Substitutions in a minibinder against ribosomal RNA large subunit methyltransferase H

The target is ribosomal RNA large subunit methyltransferase H from Gluconacetobacter diazotrophicus.

Target sequence: MRLIAVGRMKDRVERDLFQRYAERLSPRLDLVEVAEGRGAPAEIKRREGQALLSALPDRAFAVALDEGGRAHDSLAFARVLERWLGLSRPVCFLVGGAEGLDGPVLARADDTLSLGPMTWPHMLIRGLLAEQLYRARAIASGHPYHRAGRPA

Starting binder sequence: GAEELIRRAQRLLESADNPELAELYREVLRRLTAYEGNPDFEEWIDSFVEFMAFDLEEDRRRRRRRR

Here is the predicted structure of the unmutated complex.
């Protein structure tokens, strides 16, 4: 799996959190960082969108993280991820910067994913995605990560 | 709600055996609480607390094996 994201993880806390999830993933989650755009908001979106698309490998199955994308509970996401990994295509997640994903990125995407209606800083989204991927893989393998809820 | 989940996270961190890992998760928790006004915050914090509890326990087991 590949995560293609706008901006560098400069913050030690963000980087360490991401690494703790990513190191436990099978298949491995590789991070590719593309530069933040400059200029007016529309120019930022366009430049960042072009950079994201240029970083996709051939035949990528591209999943765009978008607020309007599909939300899943943990079991549903585990099944969806199993389907994506079974396609014999490189699974790549696309995370935009603060201005969001440009239209051409959304048009190229084979699927979309929402981490909820929450507007997150782009730095937290990477850690959150890695956590959700880890949880989905654990559920699919029958790992006791996801327990029955604690008594209320 | 979200306040109970935050308190549970704080209790887990107080009992953690690894101070460096606990400090990492305290910083993450602090950053997350800046967004507590978000409608989905409770679901997110619940997922985070569940992973944090698992990771802290797994780290504890690894450190015991090194002894």

All structures and outcomes described here are computed predictions, and none is an experimental measurement.

The first mutant is Glu27Tyr + Ser47Ala. In the binder, Glu27 on helix 2 rests against target Val13, while Ser47 on helix 3 hydrogen-bonds to target Glu131 and Arg135. Predicted binding is far weaker than for the starting design, and the mutant cannot be placed reliably. The lost hydroxyl or the bulky new ring could be responsible.

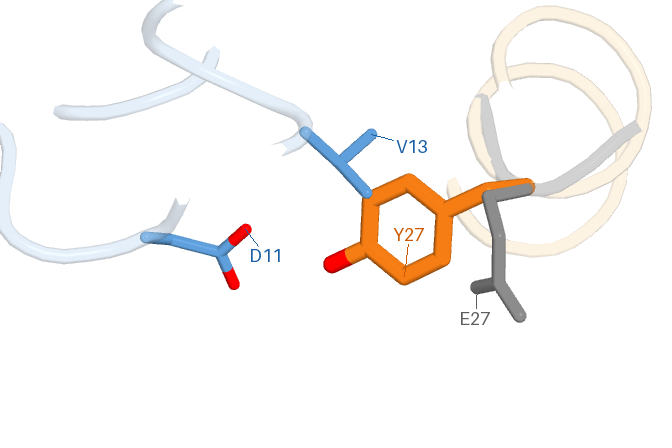
Glu27Tyr, overlaid on the starting pose near target Asp11 and Val13, with the old side chain gray, the new one orange and target residues blue. The close-ups each come from a single predicted structure, whose polar contacts are dashed; some don't hold up in repeat predictions, and the text doesn't count them.

Tyr25Phe + Asp40Ser alters two marginal contacts: Tyr25 grazes target Leu17 and Arg20, and Asp40 grazes the target loop from Gly116 to Met118. The mutant scores above the start and becomes the working design. Phe25 and Ser40 remain peripheral, near target Tyr21 and Pro117 respectively. However, binder Glu27 gains a salt bridge to target Arg12, and binder Val28 and Leu32 reach target Val13 and Leu124, so helix 2 may be better seated.

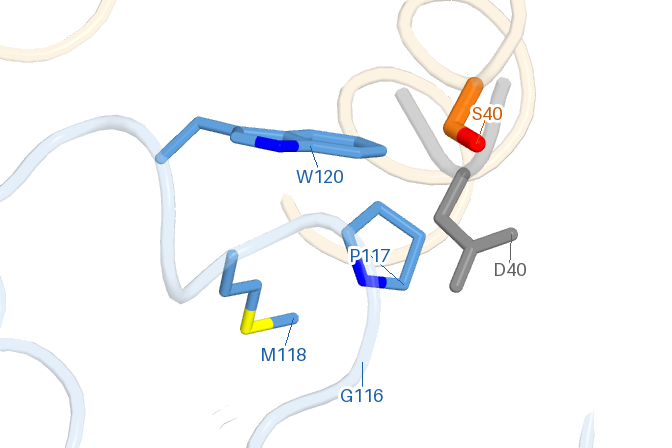
Asp40Ser beside target Gly116, Pro117, Met118 and Trp120.

In Tyr35Glu + Glu50Asp, the original tyrosine lies against target Pro121 and the original glutamate pairs with target Arg135. Predicted binding is essentially unchanged, and neither substitution is kept. Glu35 still meets the proline. Asp50 preserves the salt bridge and adds hydrogen bonds to target Tyr145 and the Ala148 backbone, without a net benefit.

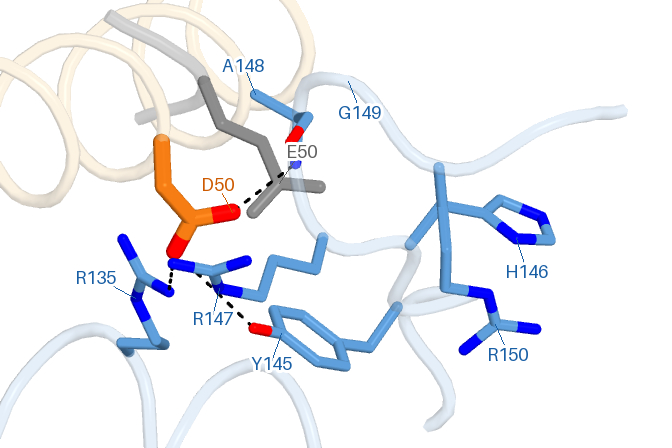
Glu50Asp with target Arg135 and the loop from Tyr145 to Arg150.

Glu27Phe + Phe48Asn replaces the glutamate that contacts target Arg12 and Val13, along with a phenylalanine that only brushes target Glu131. This mutant scores far below the working design and has no dependable binding pose. Both aromatic replacements at binder position 27 accompany a large drop, although losing Phe48 might also destabilize the binder's own core.

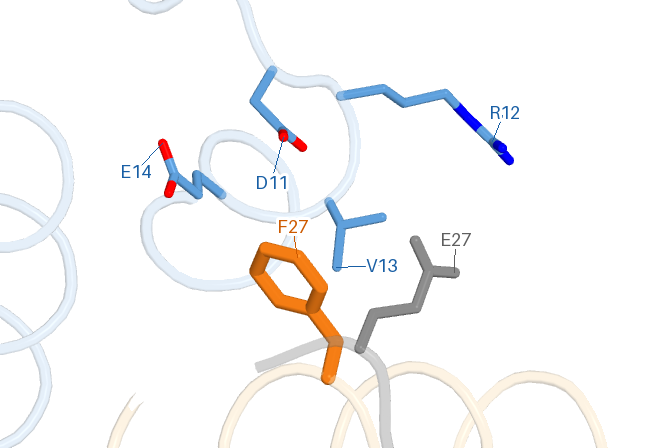
Glu27Phe near target Asp11, Arg12, Val13 and Glu14.

Next is Glu50Leu + Asp55Val. Glu50 forms a salt bridge with target Arg135, while Asp55 forms one with target Arg20 and hydrogen-bonds to target Tyr21. Predicted binding is much weaker, with the position of the binder left uncertain. Hydrophobic side chains cannot supply these interactions, and probably leave the arginines without suitable partners.

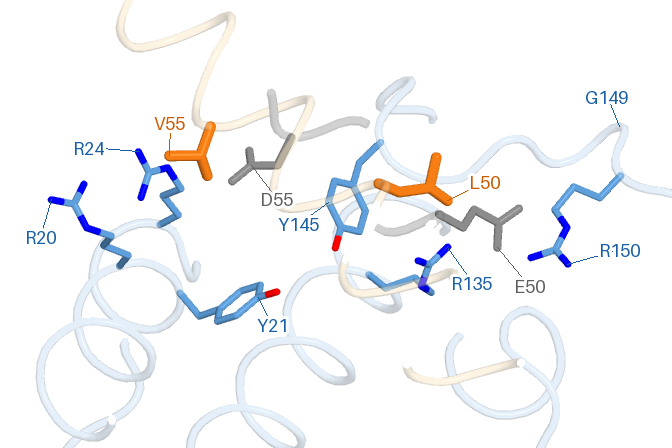
Glu50Leu and Asp55Val among target Arg20, Tyr21, Arg24, Arg135 and Tyr145.

Tyr35Phe + Phe54Asp changes the rings that lie against target Pro121 and Tyr145, respectively. The pair scores above the working design and is carried forward. Phe35 holds the proline contact, while Asp54 stays against Tyr145 and takes over the salt bridge to target Arg135 from binder Glu50. Binder Glu58 also pairs with target Arg24. A carboxylate at 54 plausibly suits this basic surface, though its effect is not isolated.

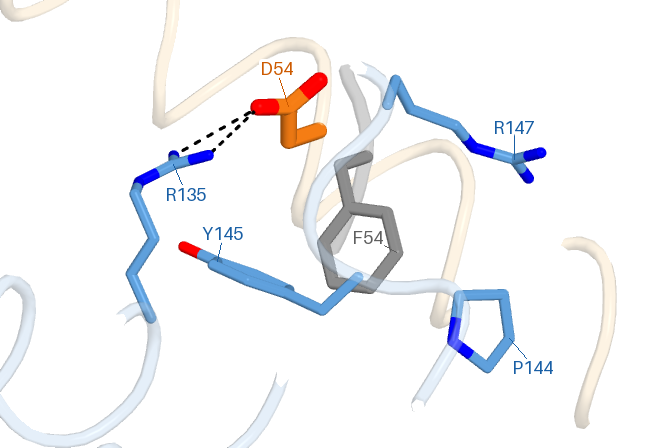
Phe54Asp with target Arg135, Pro144, Tyr145 and Arg147.

Ser40Asp + Phe51Ile restores the original residue at 40, where serine now touches target Met118, and replaces a ring lying against target Tyr21, Leu128 and Glu131. Predicted binding is stronger, making this the working design. Asp40 adds a hydrogen bond to the backbone of target Thr119, and Ile51 retains only Glu131. The smaller side chain may let the binder settle more closely, since binder Val28 and Leu32 pick up target Val13 and Pro121.

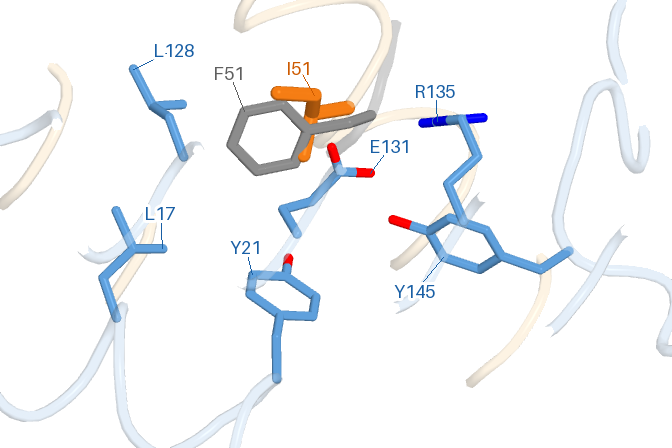
Phe51Ile facing target Leu17, Tyr21, Leu128, Glu131 and Arg135.

With Phe25Tyr + Glu50Lys, the residues replaced are a phenylalanine just within reach of target Leu17 and Tyr21 and a glutamate now paired with target Arg150. The mutant scores below the working design. Tyr25 hydrogen-bonds to target Tyr21 and Lys50 to the target Ala152 backbone, but the Arg150 salt bridge goes, as does that between binder Glu27 and target Arg12. Placing a positive charge against arginine is a likely cost.

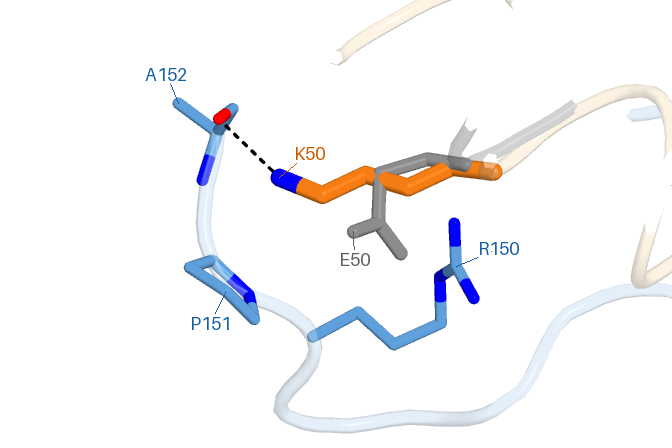
Glu50Lys next to target Arg150, Pro151 and Ala152.

Phe35Arg + Ser47Val involves the binder residues resting on target Pro121 and Trp120, respectively. Predicted binding is stronger, and both substitutions enter the working design. Each new residue keeps the same partner, while binder Val28 gains target Leu124. Valine offers the tryptophan a nonpolar surface, and arginine can lay its aliphatic stem against proline, but the contacts do not show which matters more.

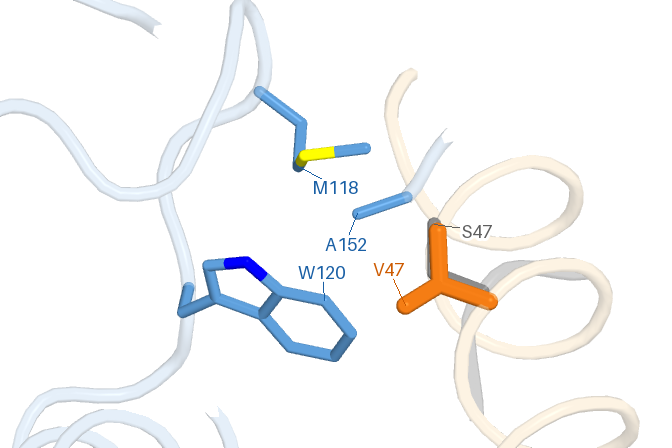
Ser47Val with target Met118, Trp120 and Ala152.

In Leu24Met + Trp44Phe, the leucine starts out against target Asp16 and Leu17. The tryptophan covers the target loop from Met118 to Pro121 and hydrogen-bonds to the Thr119 backbone. The result scores below the working design. Met24 extends to target Arg20, and Phe44 covers the same loop without the hydrogen bond. Binder Val28 loses target Leu17 and Leu124, and Leu32 loses target Pro121, suggesting a looser fit along helix 2.

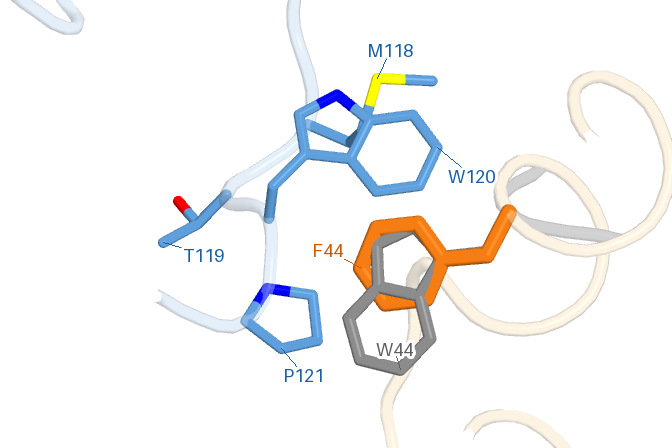
Trp44Phe against target Met118, Thr119, Trp120 and Pro121.

Trp44Leu + Asp55Glu changes that same tryptophan, together with the aspartate that engages target Arg20, Tyr21, Arg24 and Tyr145. Here predicted binding is weaker. Leu44 reaches only Met118 and Trp120 on the target. Glu55 keeps the salt bridges but loses the Tyr21 hydrogen bond and the Tyr145 contact, so its extra methylene may spoil the geometry despite conserving the charge.

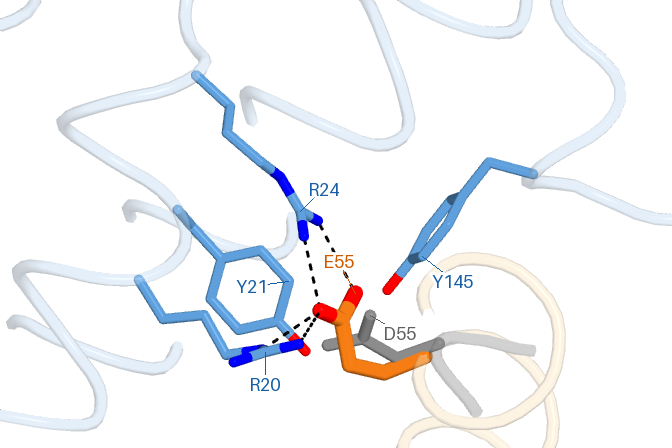
Asp55Glu among target Arg20, Tyr21, Arg24 and Tyr145.

Leu21Ile + Arg35Tyr replaces residues lying against target Arg20 and Pro121, respectively. It scores below the working design. Both contacts survive, but binder Val28, Leu32 and Asp55 lose target Leu124, Pro121 and Tyr145, in that order. Either the branching of isoleucine or the tyrosine ring could shift the binder.

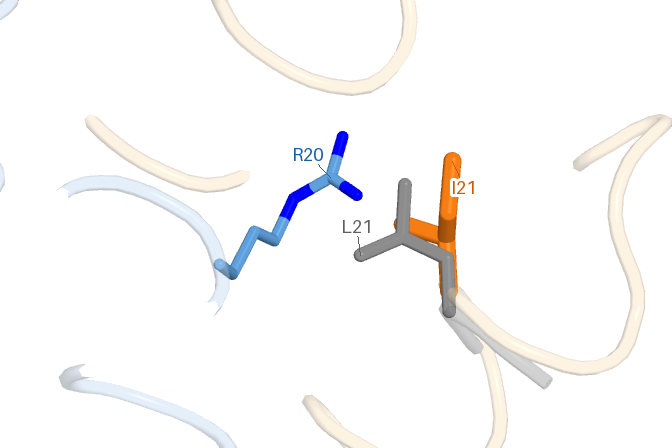
Leu21Ile beside target Arg20.

Glu58Gln + Arg62Thr acts near the binder's C-terminus. Glu58 pairs with target Arg24 and hydrogen-bonds to target Tyr134 and His143, while Arg62 puts a like charge near Arg24. Predicted binding is about the same, so the working design stands. Gln58 hydrogen-bonds to those same partners, and Thr62 makes no persistent contact. Relief of repulsion may offset the lost salt bridge.

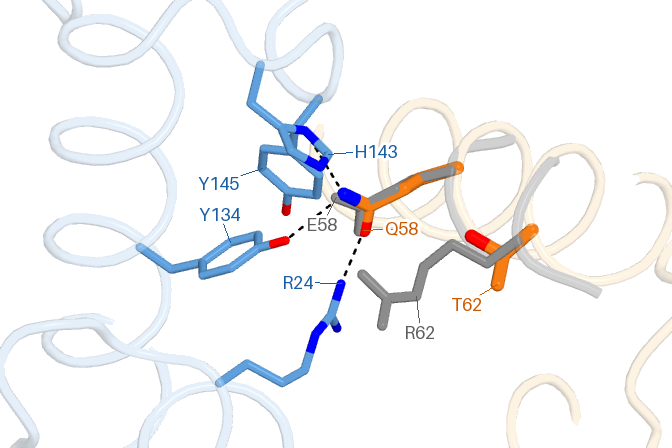
Glu58Gln and Arg62Thr near target Arg24, Tyr134, His143 and Tyr145.

Trp44Arg + Ile51Phe replaces the tryptophan on the target's Met118 loop and the isoleucine touching target Glu131. The mutant scores far below the working design. Arg44 retains the backbone hydrogen bond and most loop contacts, and Phe51 spreads across target Leu17, Tyr21, Leu128 and Glu131. Binder Arg35 loses target Pro121, and Glu50 loses target Arg150. A charge on this largely nonpolar loop is probably costly, and the ring at 51 may add to the penalty.

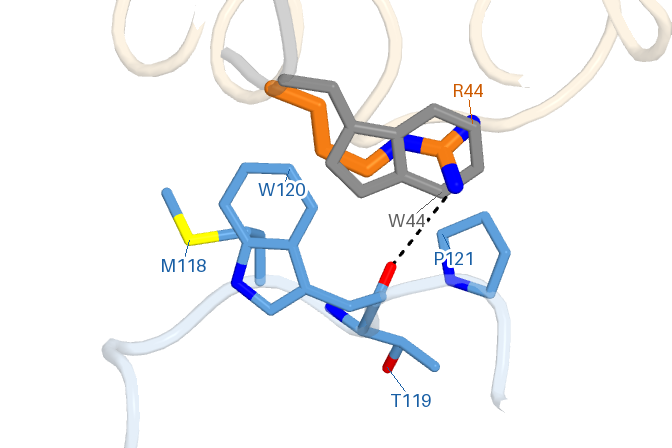
Trp44Arg against target Met118, Thr119, Trp120 and Pro121.

Arg35Phe + Ile51Phe returns phenylalanine to the positions contacting target Pro121 and Glu131. Predicted binding is weaker. Phe35 keeps the proline and Phe51 again makes broad contact, but binder Glu50 loses target Arg150 and Val28 loses target Leu124. Both mutants that restore Phe51 break the Arg150 salt bridge, consistent with the ring disturbing the fit elsewhere.

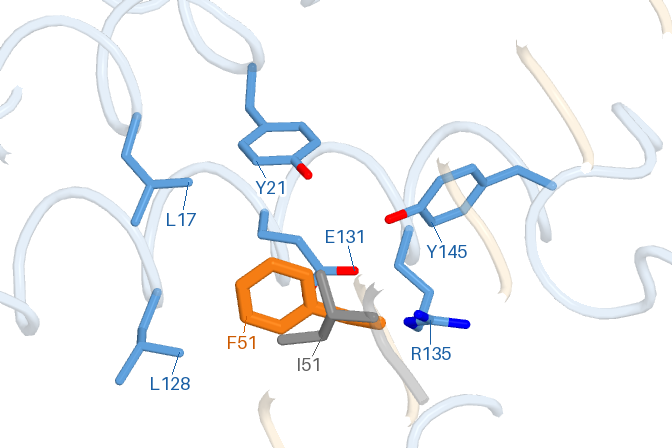
Ile51Phe facing target Leu17, Tyr21, Leu128, Glu131 and Arg135.

For Glu43Asp + Arg61Glu, the glutamate initially touches target Met118 and the arginine skims target Pro144. The mutant scores level with the working design and is not kept. Asp43 still meets Met118, and Glu61 only grazes target Arg147. Binder Glu50 loses target Arg150 here too, so that salt bridge alone seems unlikely to decide an outcome.

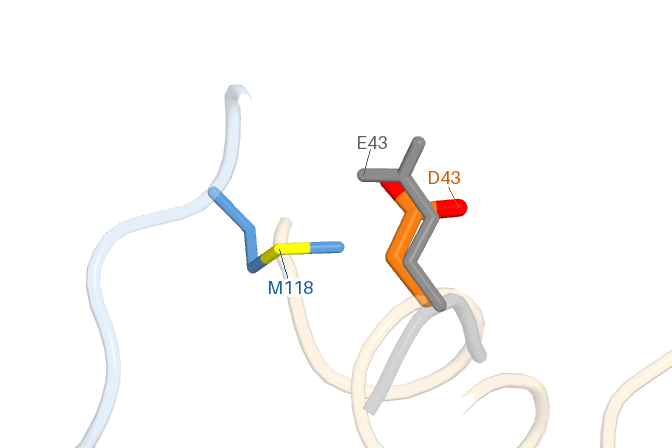
Glu43Asp beside target Met118.

Asp40Asn + Trp44Met changes both binder residues that hydrogen-bond to the target Thr119 backbone and contact Met118. There is little change in predicted binding, and the working design is retained. Asn40 bonds to the target Pro117 backbone instead, binder Glu43 also reaches Pro117, and Met44 touches target Met118 and Trp120. Tryptophan is therefore replaceable in this combination. Leu44 had the same partners, so methionine's flexibility or the accompanying substitutions may explain the difference.

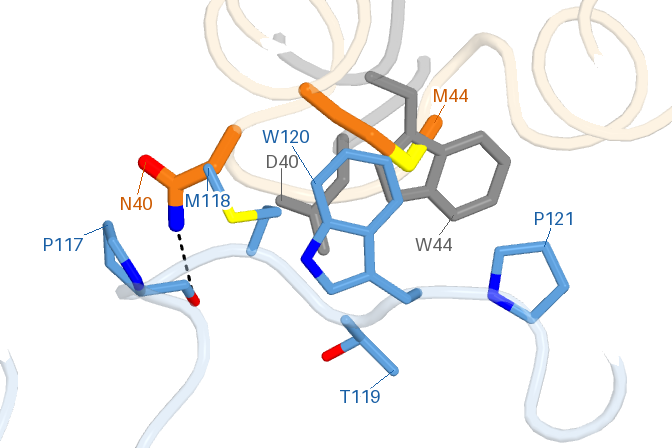
Trp44Met and Asp40Asn along the target loop from Pro117 to Pro121.

Val47Ser + Glu50Asp replaces the valine on target Trp120 and the glutamate paired with target Arg150. It scores about even with the working design and is not adopted. Ser47 maintains the tryptophan contact, while Asp50 gives up Arg150 and only brushes target Arg135. This tolerance hints that Arg35 contributed more than Val47 to their joint gain, though neither was tested alone.

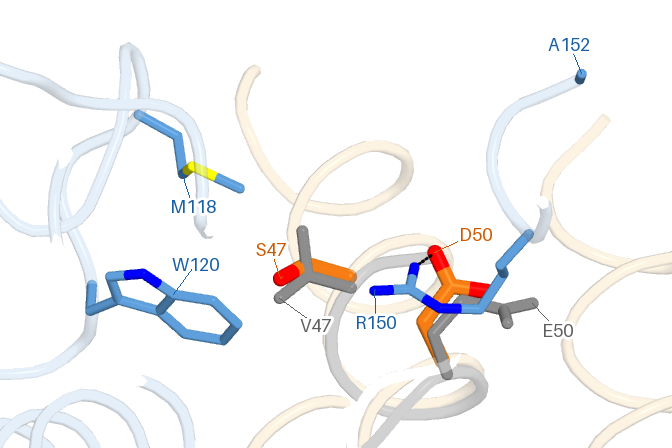
Glu50Asp and Val47Ser near target Met118, Trp120, Arg150 and Ala152.

The best design overall is the one reached with Phe35Arg + Ser47Val. Relative to the start it carries Tyr25Phe + Tyr35Arg + Ser47Val + Phe51Ile + Phe54Asp. Its predicted binding is far stronger, and its interface is modelled with confidence.

Final binder sequence: GAEELIRRAQRLLESADNPELAELFREVLRRLTAREGNPDFEEWIDVFVEIMADDLEEDRRRRRRRR

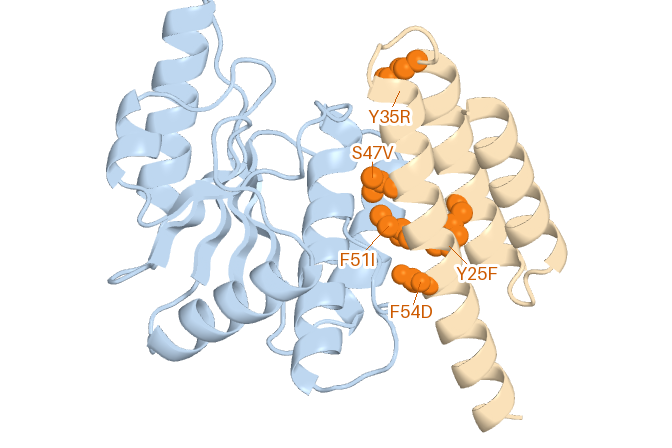
The final complex, with the target pale blue, the binder pale orange and side chains that differ from the start as orange spheres.

Against this target, the predictions favor an acidic face on binder helix 3. Asp54 pairs with target Arg135 and Arg147, and Asp55 with target Arg20 and Arg24 while hydrogen-bonding to Tyr21. Binder position 50 accepts either acid, and position 58 accepts glutamine when Arg62 is also replaced. On helix 2, binder Leu24, Val28 and Leu32 provide aliphatic packing across target Val13, Leu17, Pro121 and Leu124, flanked by Glu27, by Arg31 paired with target Asp11, and by Arg35 on target Pro121.

The target's loop from Met118 to Pro121 is best served in these models by tryptophan at binder position 44, or methionine together with Asn40, with a polar residue at 40 and a small one at 47. Isoleucine is favored over phenylalanine at 51, despite touching less of the target. Since every mutant combines substitutions, the cautions are inferences: avoid aromatics at 27, arginine at 44, lysine at 50, and hydrophobic replacements for the acids at 50 and 55.